Client: The target is a GyrI-like domain-containing protein from an unclassified Paenibacillus: MQEPSIQEVTRPAMSAIVMKVPCSGDEVRKAWRELQPRIAGLDGVNREQGFVFVPEWQWADGVKDLWVGVEVAPDIPRQNVPAGAELLALPARTYATVRAQGNRQQMYEAYDALGAWFRDTGRVRDVSEGSFSLEANSLQPVNPFDIPADEIDEFDFHIYAPIRA

The starting nanobody, numbered sequentially along its chain, is: EVQLVESGGGLVQPGGSLRLSCAASGYTSIIDIMGWYRQAPGKGREFVAAISYGGKTNYADSVKGRFTISRDNSKNTVYLQMNSLRAEDTAVYYCAAKAVGLMASDYWGQGTQVTVSS

Predicted structure:
Amino acid sequence: MQEPSIQEVTRPAMSAIVMKVPCSGDEVRKAWRELQPRIAGLDGVNREQGFVFVPEWQWADGVKDLWVGVEVAPDIPRQNVPAGAELLALPARTYATVRAQGNRQQMYEAYDALGAWFRDTGRVRDVSEGSFSLEANSLQPVNPFDIPADEIDEFDFHIYAPIRA
Amino acid sequence: EVQLVESGGGLVQPGGSLRLSCAASGYTSIIDIMGWYRQAPGKGREFVAAISYGGKTNYADSVKGRFTISRDNSKNTVYLQMNSLRAEDTAVYYCAAKAVGLMASDYWGQGTQVTVSS
Repeated sequence: MQEPSIQEVTRPAMSAIVMKVPCSGDEVRKAWRELQPRIAGLDGVNREQGFVFVPEWQWADGVKDLWVGVEVAPDIPRQNVPAGAELLALPARTYATVRAQGNRQQMYEAYDALGAWFRDTGRVRDVSEGSFSLEANSLQPVNPFDIPADEIDEFDFHIYAPIRA
Repeated sequence: EVQLVESGGGLVQPGGSLRLSCAASGYTSIIDIMGWYRQAPGKGREFVAAISYGGKTNYADSVKGRFTISRDNSKNTVYLQMNSLRAEDTAVYYCAAKAVGLMASDYWGQGTQVTVSS
């Protein structure tokens, strides 16, 4: 049995083409499917990963929204952003990260380990306006966005939780 | 998977108190809102109280001032302190949780019976 390992990493600034949806795994999957044909011909798209962005500033009142999309080159022309999508820009920042790997229970344990890490280290999660946590999903060999939420039970993604400087 | 297990229900006289607990098995920081709903015989399920991960609470008007929701994130547990119980509070009480991320969904417990009777 392998315990989740928490690491601190600094990610560079990031740009993404995203769709904002109600906080629901089904809505995320629907938006993902709508987005793919609209970006299929674009240059500068990272097609190896799919991201779910969780708005950290909403935790106090309850998370209402999720953003789902793909990382893009920072110089992508605004006219290349499809209708119904937007460009999300995140600054460089430091995150606590963990790999969520295995079945549902193991995925939940990775999230629990991340939460415990903040409690045990005294580090403070950045919940300020515009701060996101990230779920960075590999799209190969199995694309999790193609699997219904009630059927998926194999996970392999990285969670990034922002640390307050 | 996230599983919600309620406890603390029972039979109590009017004016009495009960404390409900709901333990999340596999509860994680992805669980944002936890709360309680109830269903009386022959009626629909109705909202009782909710609490966000950050501790913000909301109550149905019918329970304000009598019920208090709290959570202990270190124990993955939400509580409902029910005081000044009335016959109309008789219901099955369900714990509910809402997750975020790709697995964002609503999760429900099996329910615990609260009966207020002389």

Consultant: All structures and binding changes here come from a computational model, not from measurement.

Client: The first design combines p.Lys56Leu and p.Ala104Asn. Binder Lys56 forms a salt bridge with target Asp61, while Ala104 rests against target Cys23 and Ser24, its backbone hydrogen-bonded to Gly25. A help, a hindrance, or neither?

Consultant: A predicted hindrance, so the starting sequence remains the working design. No reliable pose emerges, and either substitution could be responsible.

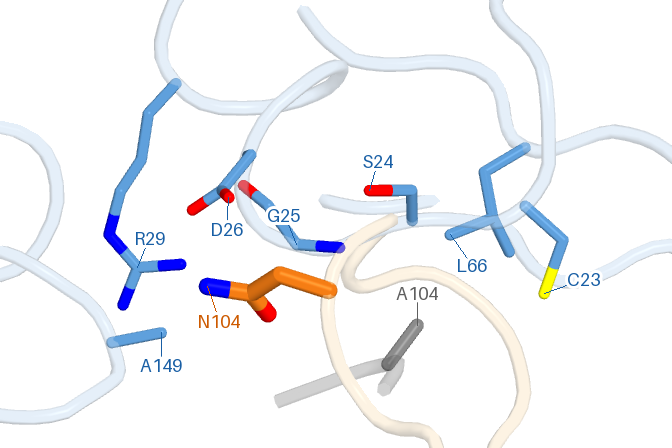
Binder p.Ala104Asn is overlaid on the earlier pose near target Cys23, Ser24 and Gly25, with the old side chain gray, the new orange and the target blue. Only one of the repeated predictions is pictured each time, with dashes for its possible hydrogen bonds; the description keeps to bonds found in a majority of the models.

Client: Binder Gly101, in CDR3, grazes target Val52, Val54, Leu66 and Glu135. With p.Gly101Phe, does the binder become less sticky?

Consultant: Yes, less sticky in the model, which cannot place it with confidence. There is probably no room for a ring.

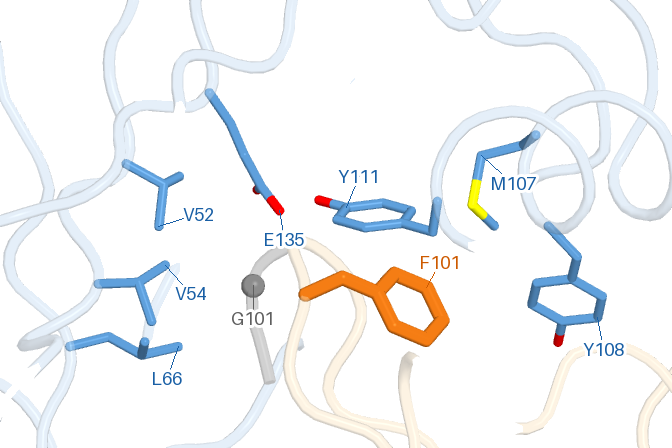
Binder p.Gly101Phe is shown with target Val52, Val54, Leu66 and Glu135.

Client: Binder Ile30, in CDR1, lies against target Tyr108 and Tyr111. Give me a call on p.Ile30Arg: keep, cut, or indifferent?

Consultant: Keep; predicted binding improves greatly, making this the working design. Arginine still touches target Tyr111 and adds a salt bridge to Glu135. Its long chain plausibly supplies packing while delivering charge to an acidic partner.

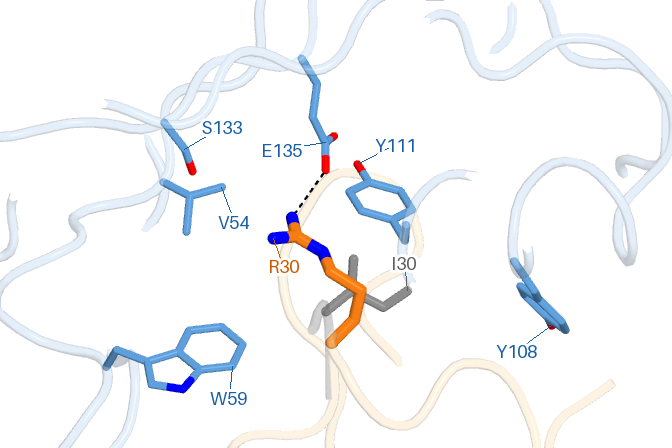
Binder p.Ile30Arg is shown with target Tyr108, Tyr111 and Glu135.

Client: Binder Ser29 hydrogen-bonds to target Asp112 and the Tyr111 backbone; Ser52 bonds to the target's Ala60 backbone and touches Asp61. What is your verdict on p.Ser29Asn with p.Ser52Lys?

Consultant: A large predicted hindrance, with no dependable pose. Longer side chains may spoil these close hydrogen bonds, though their effects cannot be separated.

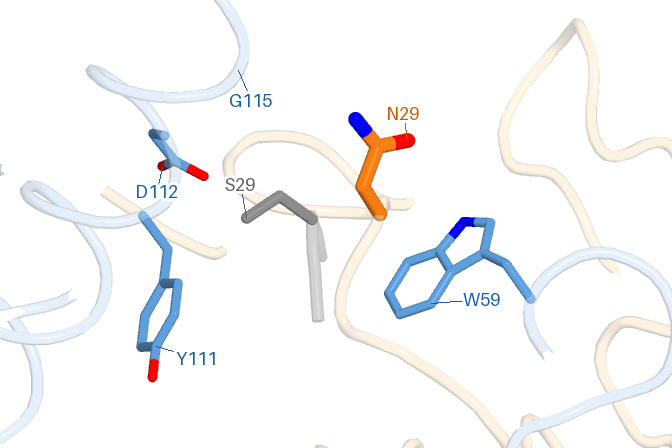
Binder p.Ser29Asn is shown with target Tyr111 and Asp112.

Client: Binder Leu102, in CDR3, nestles among target Val28, Arg29, Val52, Pro144 and Phe145. Does p.Leu102Trp make the binder less sticky?

Consultant: Yes, it is predicted to. Tryptophan reaches additional target residues, including Phe155 and Phe157, but binder Tyr27 and Ser29 lose contacts. Fitting the ring may come at CDR1's expense.

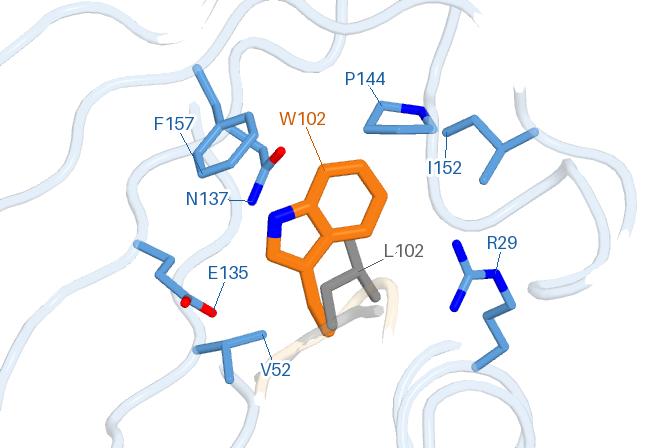
Binder p.Leu102Trp is shown with target Arg29, Val52, Pro144 and Phe157.

Client: Back at binder Gly101, lightly touching target Val52, Val54 and Glu135, is p.Gly101Ser a keep, a cut, or indifferent?

Consultant: Cut; computed binding worsens sharply. Serine only brushes target Leu66, Tyr111 and Glu135. Since small and large replacements both lose, this spot probably needs glycine's compactness or backbone freedom.

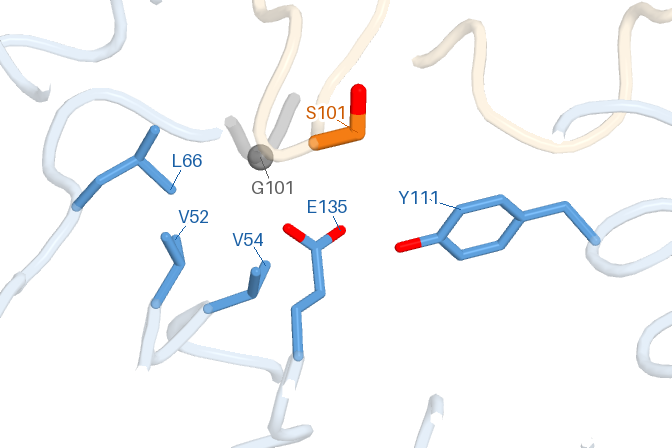
Binder p.Gly101Ser is shown with target Leu66, Tyr111 and Glu135.

Client: Binder Arg30 contacts target Tyr111 and pairs with Glu135. Does p.Arg30Thr help, hinder, or neither?

Consultant: It hinders predicted binding. Threonine retains the contact with target Tyr111 but loses the salt bridge, suggesting that arginine's reach or charge matters.

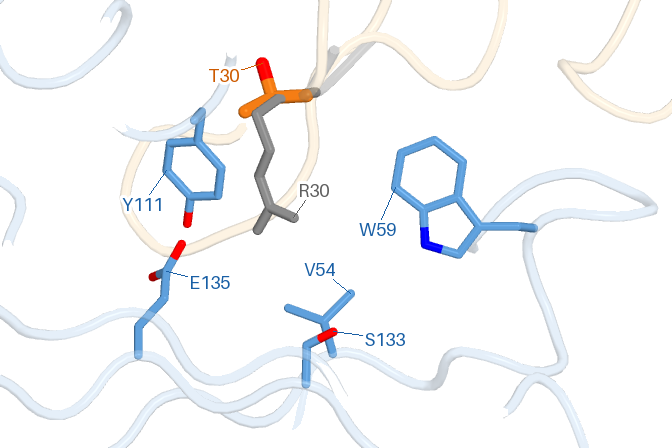
Binder p.Arg30Thr is shown with target Tyr111 and Glu135.

Client: Binder Asp32, in CDR1, touches target Trp59 and Val63 and hydrogen-bonds to the latter's backbone. Is the p.Asp32Asn variant less sticky?

Consultant: No, it is modelled as stickier and becomes the working design. Asparagine adds a bond to the target's Trp59 backbone, probably because its amide can donate hydrogen bonds, which charged aspartate cannot.

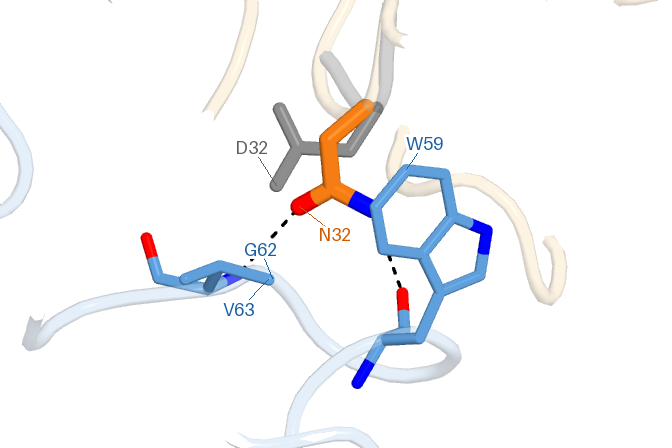
Binder p.Asp32Asn is shown with target Trp59, Gly62 and Val63.

Client: Binder Arg30 now lies against target Trp59 and Tyr111, near the like-charged Arg125. Binder Met103 contacts target Met107, Ala149, Ile152 and Phe155. Your call on p.Arg30Gly with p.Met103Asp?

Consultant: Cut; expected binding falls steeply. Glycine merely skims target Trp59, while aspartate gains a salt bridge to target Arg104 but loses Ala149 and Ile152. Lost packing at either position, or charge in a greasy patch, could explain it.

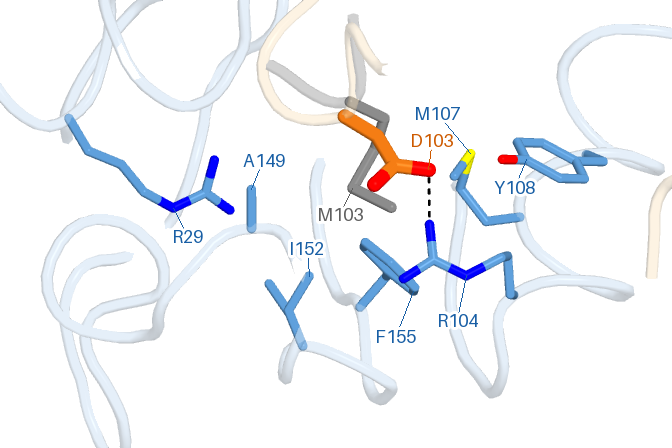
Binder p.Met103Asp is shown with target Arg104, Met107, Ile152 and Phe155.

Client: With Asn32 in place, binder Leu102 still sits by target Val52, Pro144 and Phe145. Is p.Leu102Trp a help or a hindrance here?

Consultant: Neither, really, by prediction, so leucine stays. Tryptophan again reaches target Phe155 and Phe157 while CDR1 gives up some contacts, and the effects may cancel.

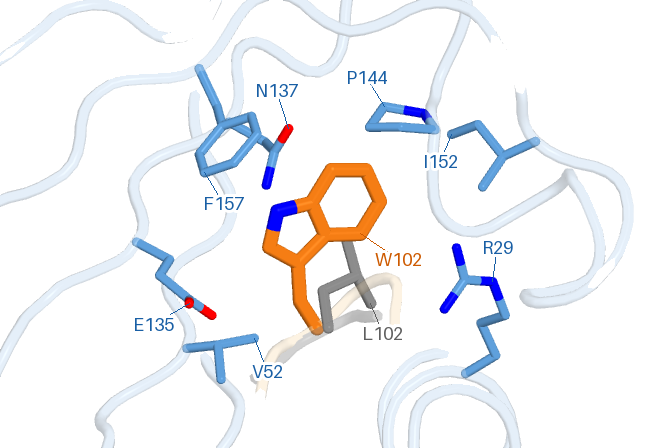
Binder p.Leu102Trp is shown with target Glu135, Asn137, Ile152 and Phe157.

Client: Binder Tyr53, in CDR2, leans on target Trp59. Does stickiness drop with p.Tyr53Arg?

Consultant: Yes, a great deal in the model. Arginine also touches target Trp59, so the contacts alone do not explain it. An aromatic ring may simply fit that indole better.

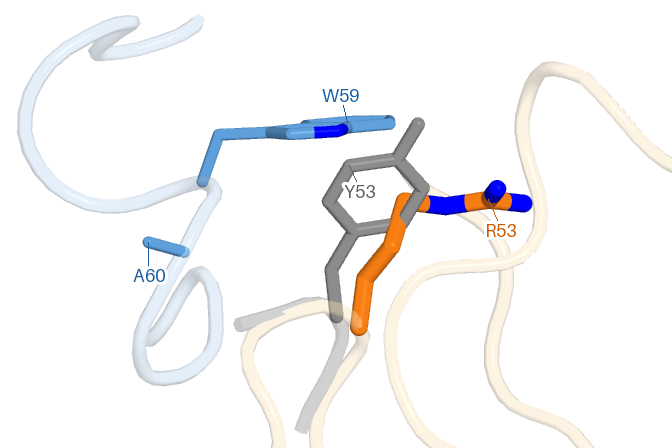
Binder p.Tyr53Arg is shown with target Trp59 and Ala60.

Client: Besides its packing, binder Leu102 hydrogen-bonds through its backbone to target Arg29 and Glu135. Keep, cut, or indifferent for p.Leu102Pro?

Consultant: Indifferent; predicted binding is flat, and leucine stays. Proline, lacking a backbone NH, loses the bond to target Glu135, but new packing against Met107, Phe155 and Phe157 may compensate.

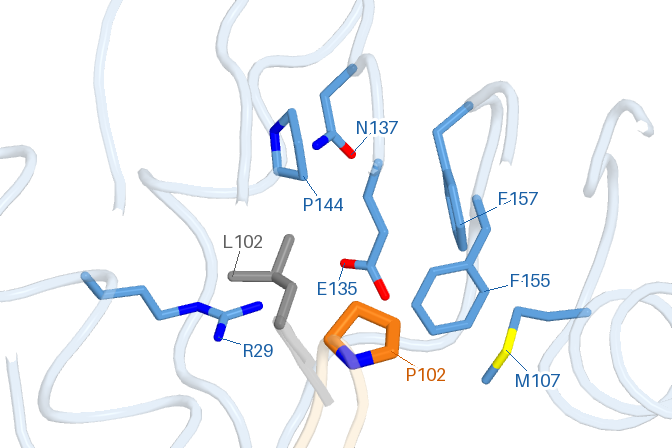
Binder p.Leu102Pro is shown with target Arg29, Met107, Phe155 and Phe157.

Client: Binder Gly54 and Ala104 bond backbone to backbone with target Ala60 and Gly25, respectively. What is the verdict on p.Gly54Trp with p.Ala104Ile?

Consultant: A major hindrance, as computed. Tryptophan touches target Ala60 and isoleucine moves to target Met107 and Tyr108, but both backbone bonds vanish. Bulk at either site may prevent close approach.

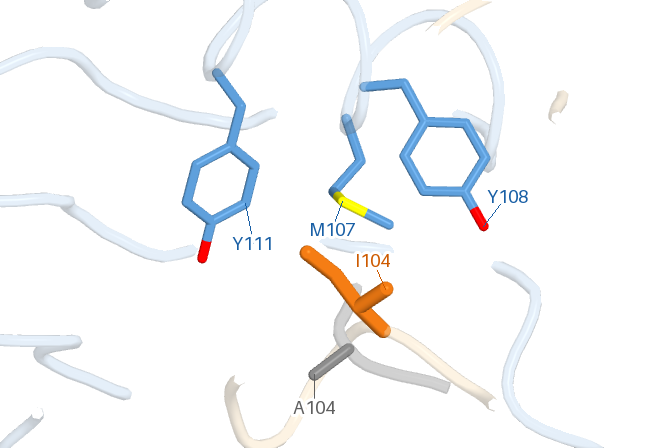
Binder p.Ala104Ile is shown near target Met107, Tyr108 and Tyr111, with the old binder overlaid on the new pose.

Client: Binder Tyr27 contacts target Met107, Tyr108 and Tyr111, and binder Tyr53 meets target Trp59. Is a design with p.Tyr27Phe and p.Tyr53Phe less sticky?

Consultant: No, about equally sticky in the prediction, so both tyrosines stay. The phenylalanines make the same contacts, suggesting that the rings matter more than the hydroxyls here.

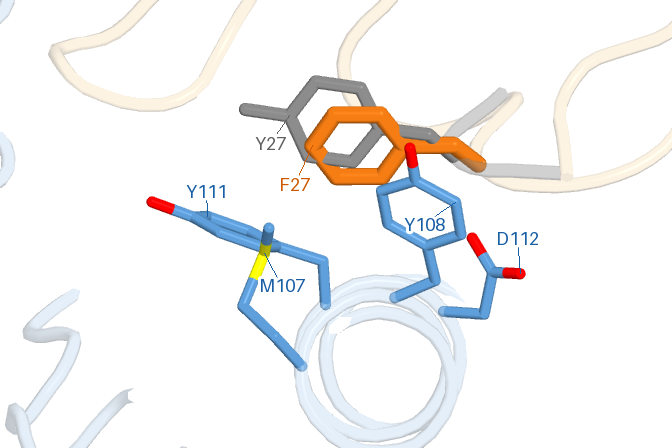
Binder p.Tyr27Phe is shown with target Met107, Tyr108 and Tyr111.

Client: Binder Ala99, in CDR3, hardly reaches target Cys23. Keep or cut p.Ala99Phe?

Consultant: Cut; modelled binding worsens. Phenylalanine meets target Tyr108, while binder Tyr27 trades target Met107 and Tyr111 for Gln105 and Glu109. The new ring may crowd its neighbours.

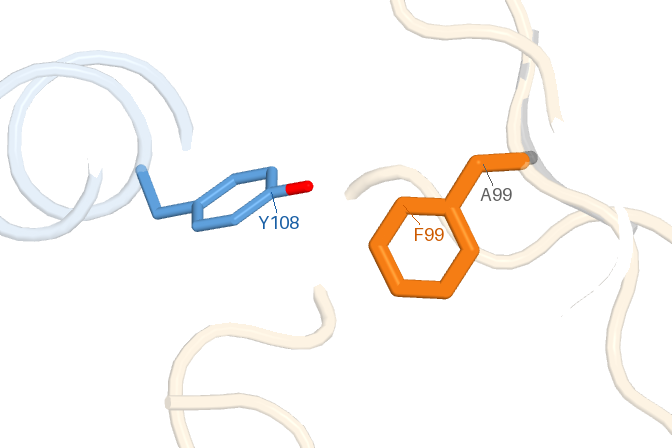
Binder p.Ala99Phe is shown with target Tyr108.

Client: Binder Ser52 bonds to the target's Ala60 backbone and rests on Asp61. Is p.Ser52Tyr a help, a hindrance, or neither?

Consultant: A severe predicted hindrance. Tyrosine touches target Gly62 instead, the pose shifts, and binder Asn32 loses its bond to target Trp59. The site appears to need a small hydrogen-bonding residue.

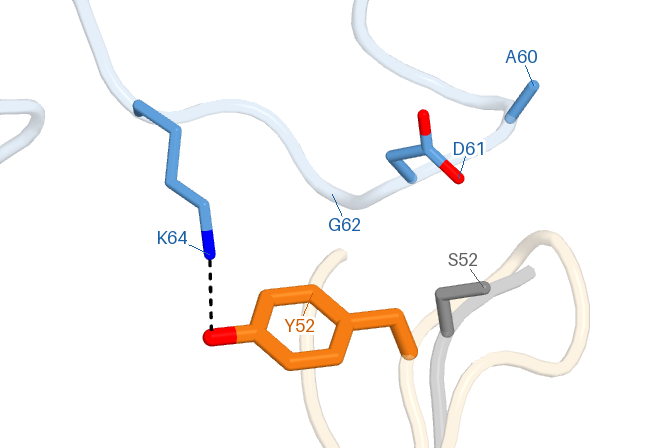
Binder p.Ser52Tyr is shown with target Ala60, Asp61 and Gly62.

Client: Binder Leu102 sits among target Val52, Pro144 and Phe145, whereas binder Ser105 has no consistent partner. With p.Leu102Trp and p.Ser105Glu, does the binder become less sticky?

Consultant: No, it is predicted to be stickier, and this becomes the working design. Tryptophan adds target Asn137, Phe155 and Phe157, while glutamate just brushes target Arg104 and Tyr108. Tryptophan alone is neutral on this background, so glutamate seems to contribute, by itself or jointly. Attraction to Arg104 is plausible, though no salt bridge appears.

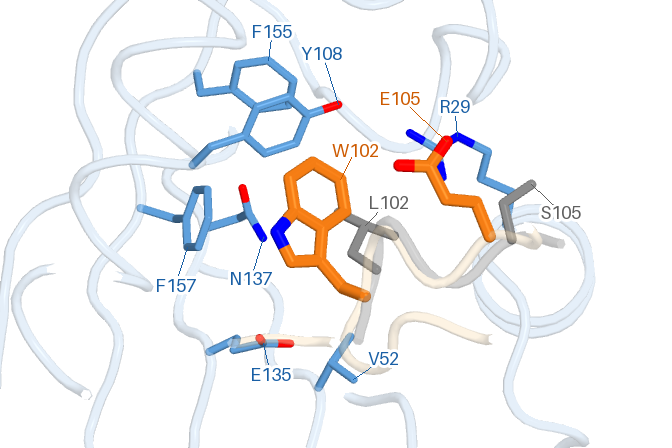
Binder p.Leu102Trp and p.Ser105Glu are shown with target Tyr108, Asn137, Phe155 and Phe157.

Client: Binder Trp102 now packs broadly, including against target Phe155 and Phe157, and Glu105 skims target Arg104. Your call on p.Trp102Ile with p.Glu105Asn?

Consultant: Cut; predicted binding weakens. Isoleucine loses target Asn137, Phe155 and Phe157, and asparagine finds no lasting contact. Reduced packing, lost charge or both may be responsible.

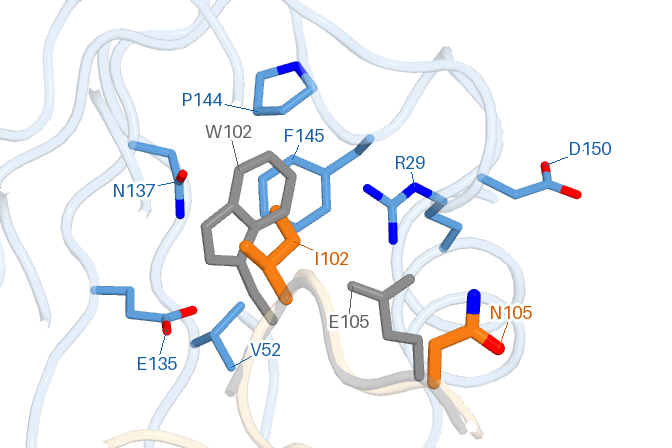
Binder p.Trp102Ile and p.Glu105Asn are shown with target Val52, Glu135, Pro144 and Phe145.

Client: Which design comes out best overall?

Consultant: The one carrying p.Ile30Arg, p.Asp32Asn, p.Leu102Trp and p.Ser105Glu, with a confidently modelled interface and far better predicted binding than the start: EVQLVESGGGLVQPGGSLRLSCAASGYTSRINIMGWYRQAPGKGREFVAAISYGGKTNYADSVKGRFTISRDNSKNTVYLQMNSLRAEDTAVYYCAAKAVGWMAEDYWGQGTQVTVSS

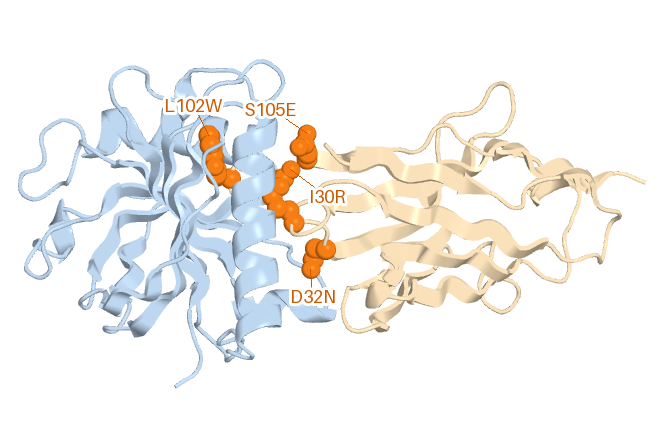
The final complex shows the target in pale blue and the binder in pale orange, with side chains that differ from the start as orange spheres.

Client: What does this target want from a binder?

Consultant: In CDR1, the predictions favor an aromatic ring at 27, Ser29 bonding to target Asp112, Asn32 bonding to the target backbone, and Arg30 against target Tyr111. That arginine's salt bridge does not persist in the final model, so it may not be the whole explanation. In CDR2, they favor a small Ser52 and an aromatic residue at 53 beside target Trp59.

In CDR3, they favor Gly101, with hydrophobic side chains at 100, 102 and 103 covering the target's nonpolar surfaces. Position 102 tolerates several shapes, and tryptophan comes out ahead only alongside Glu105.

They argue against any side chain tried at 101, bulk at 52 or 99, a short residue at 30 and arginine at 53. Paired substitutions also cast doubt on enlarging 54 or 104 and placing an acid at 103. Extra contacts alone do not ensure better predicted binding, so preserve the close backbone hydrogen bonds when adding packing.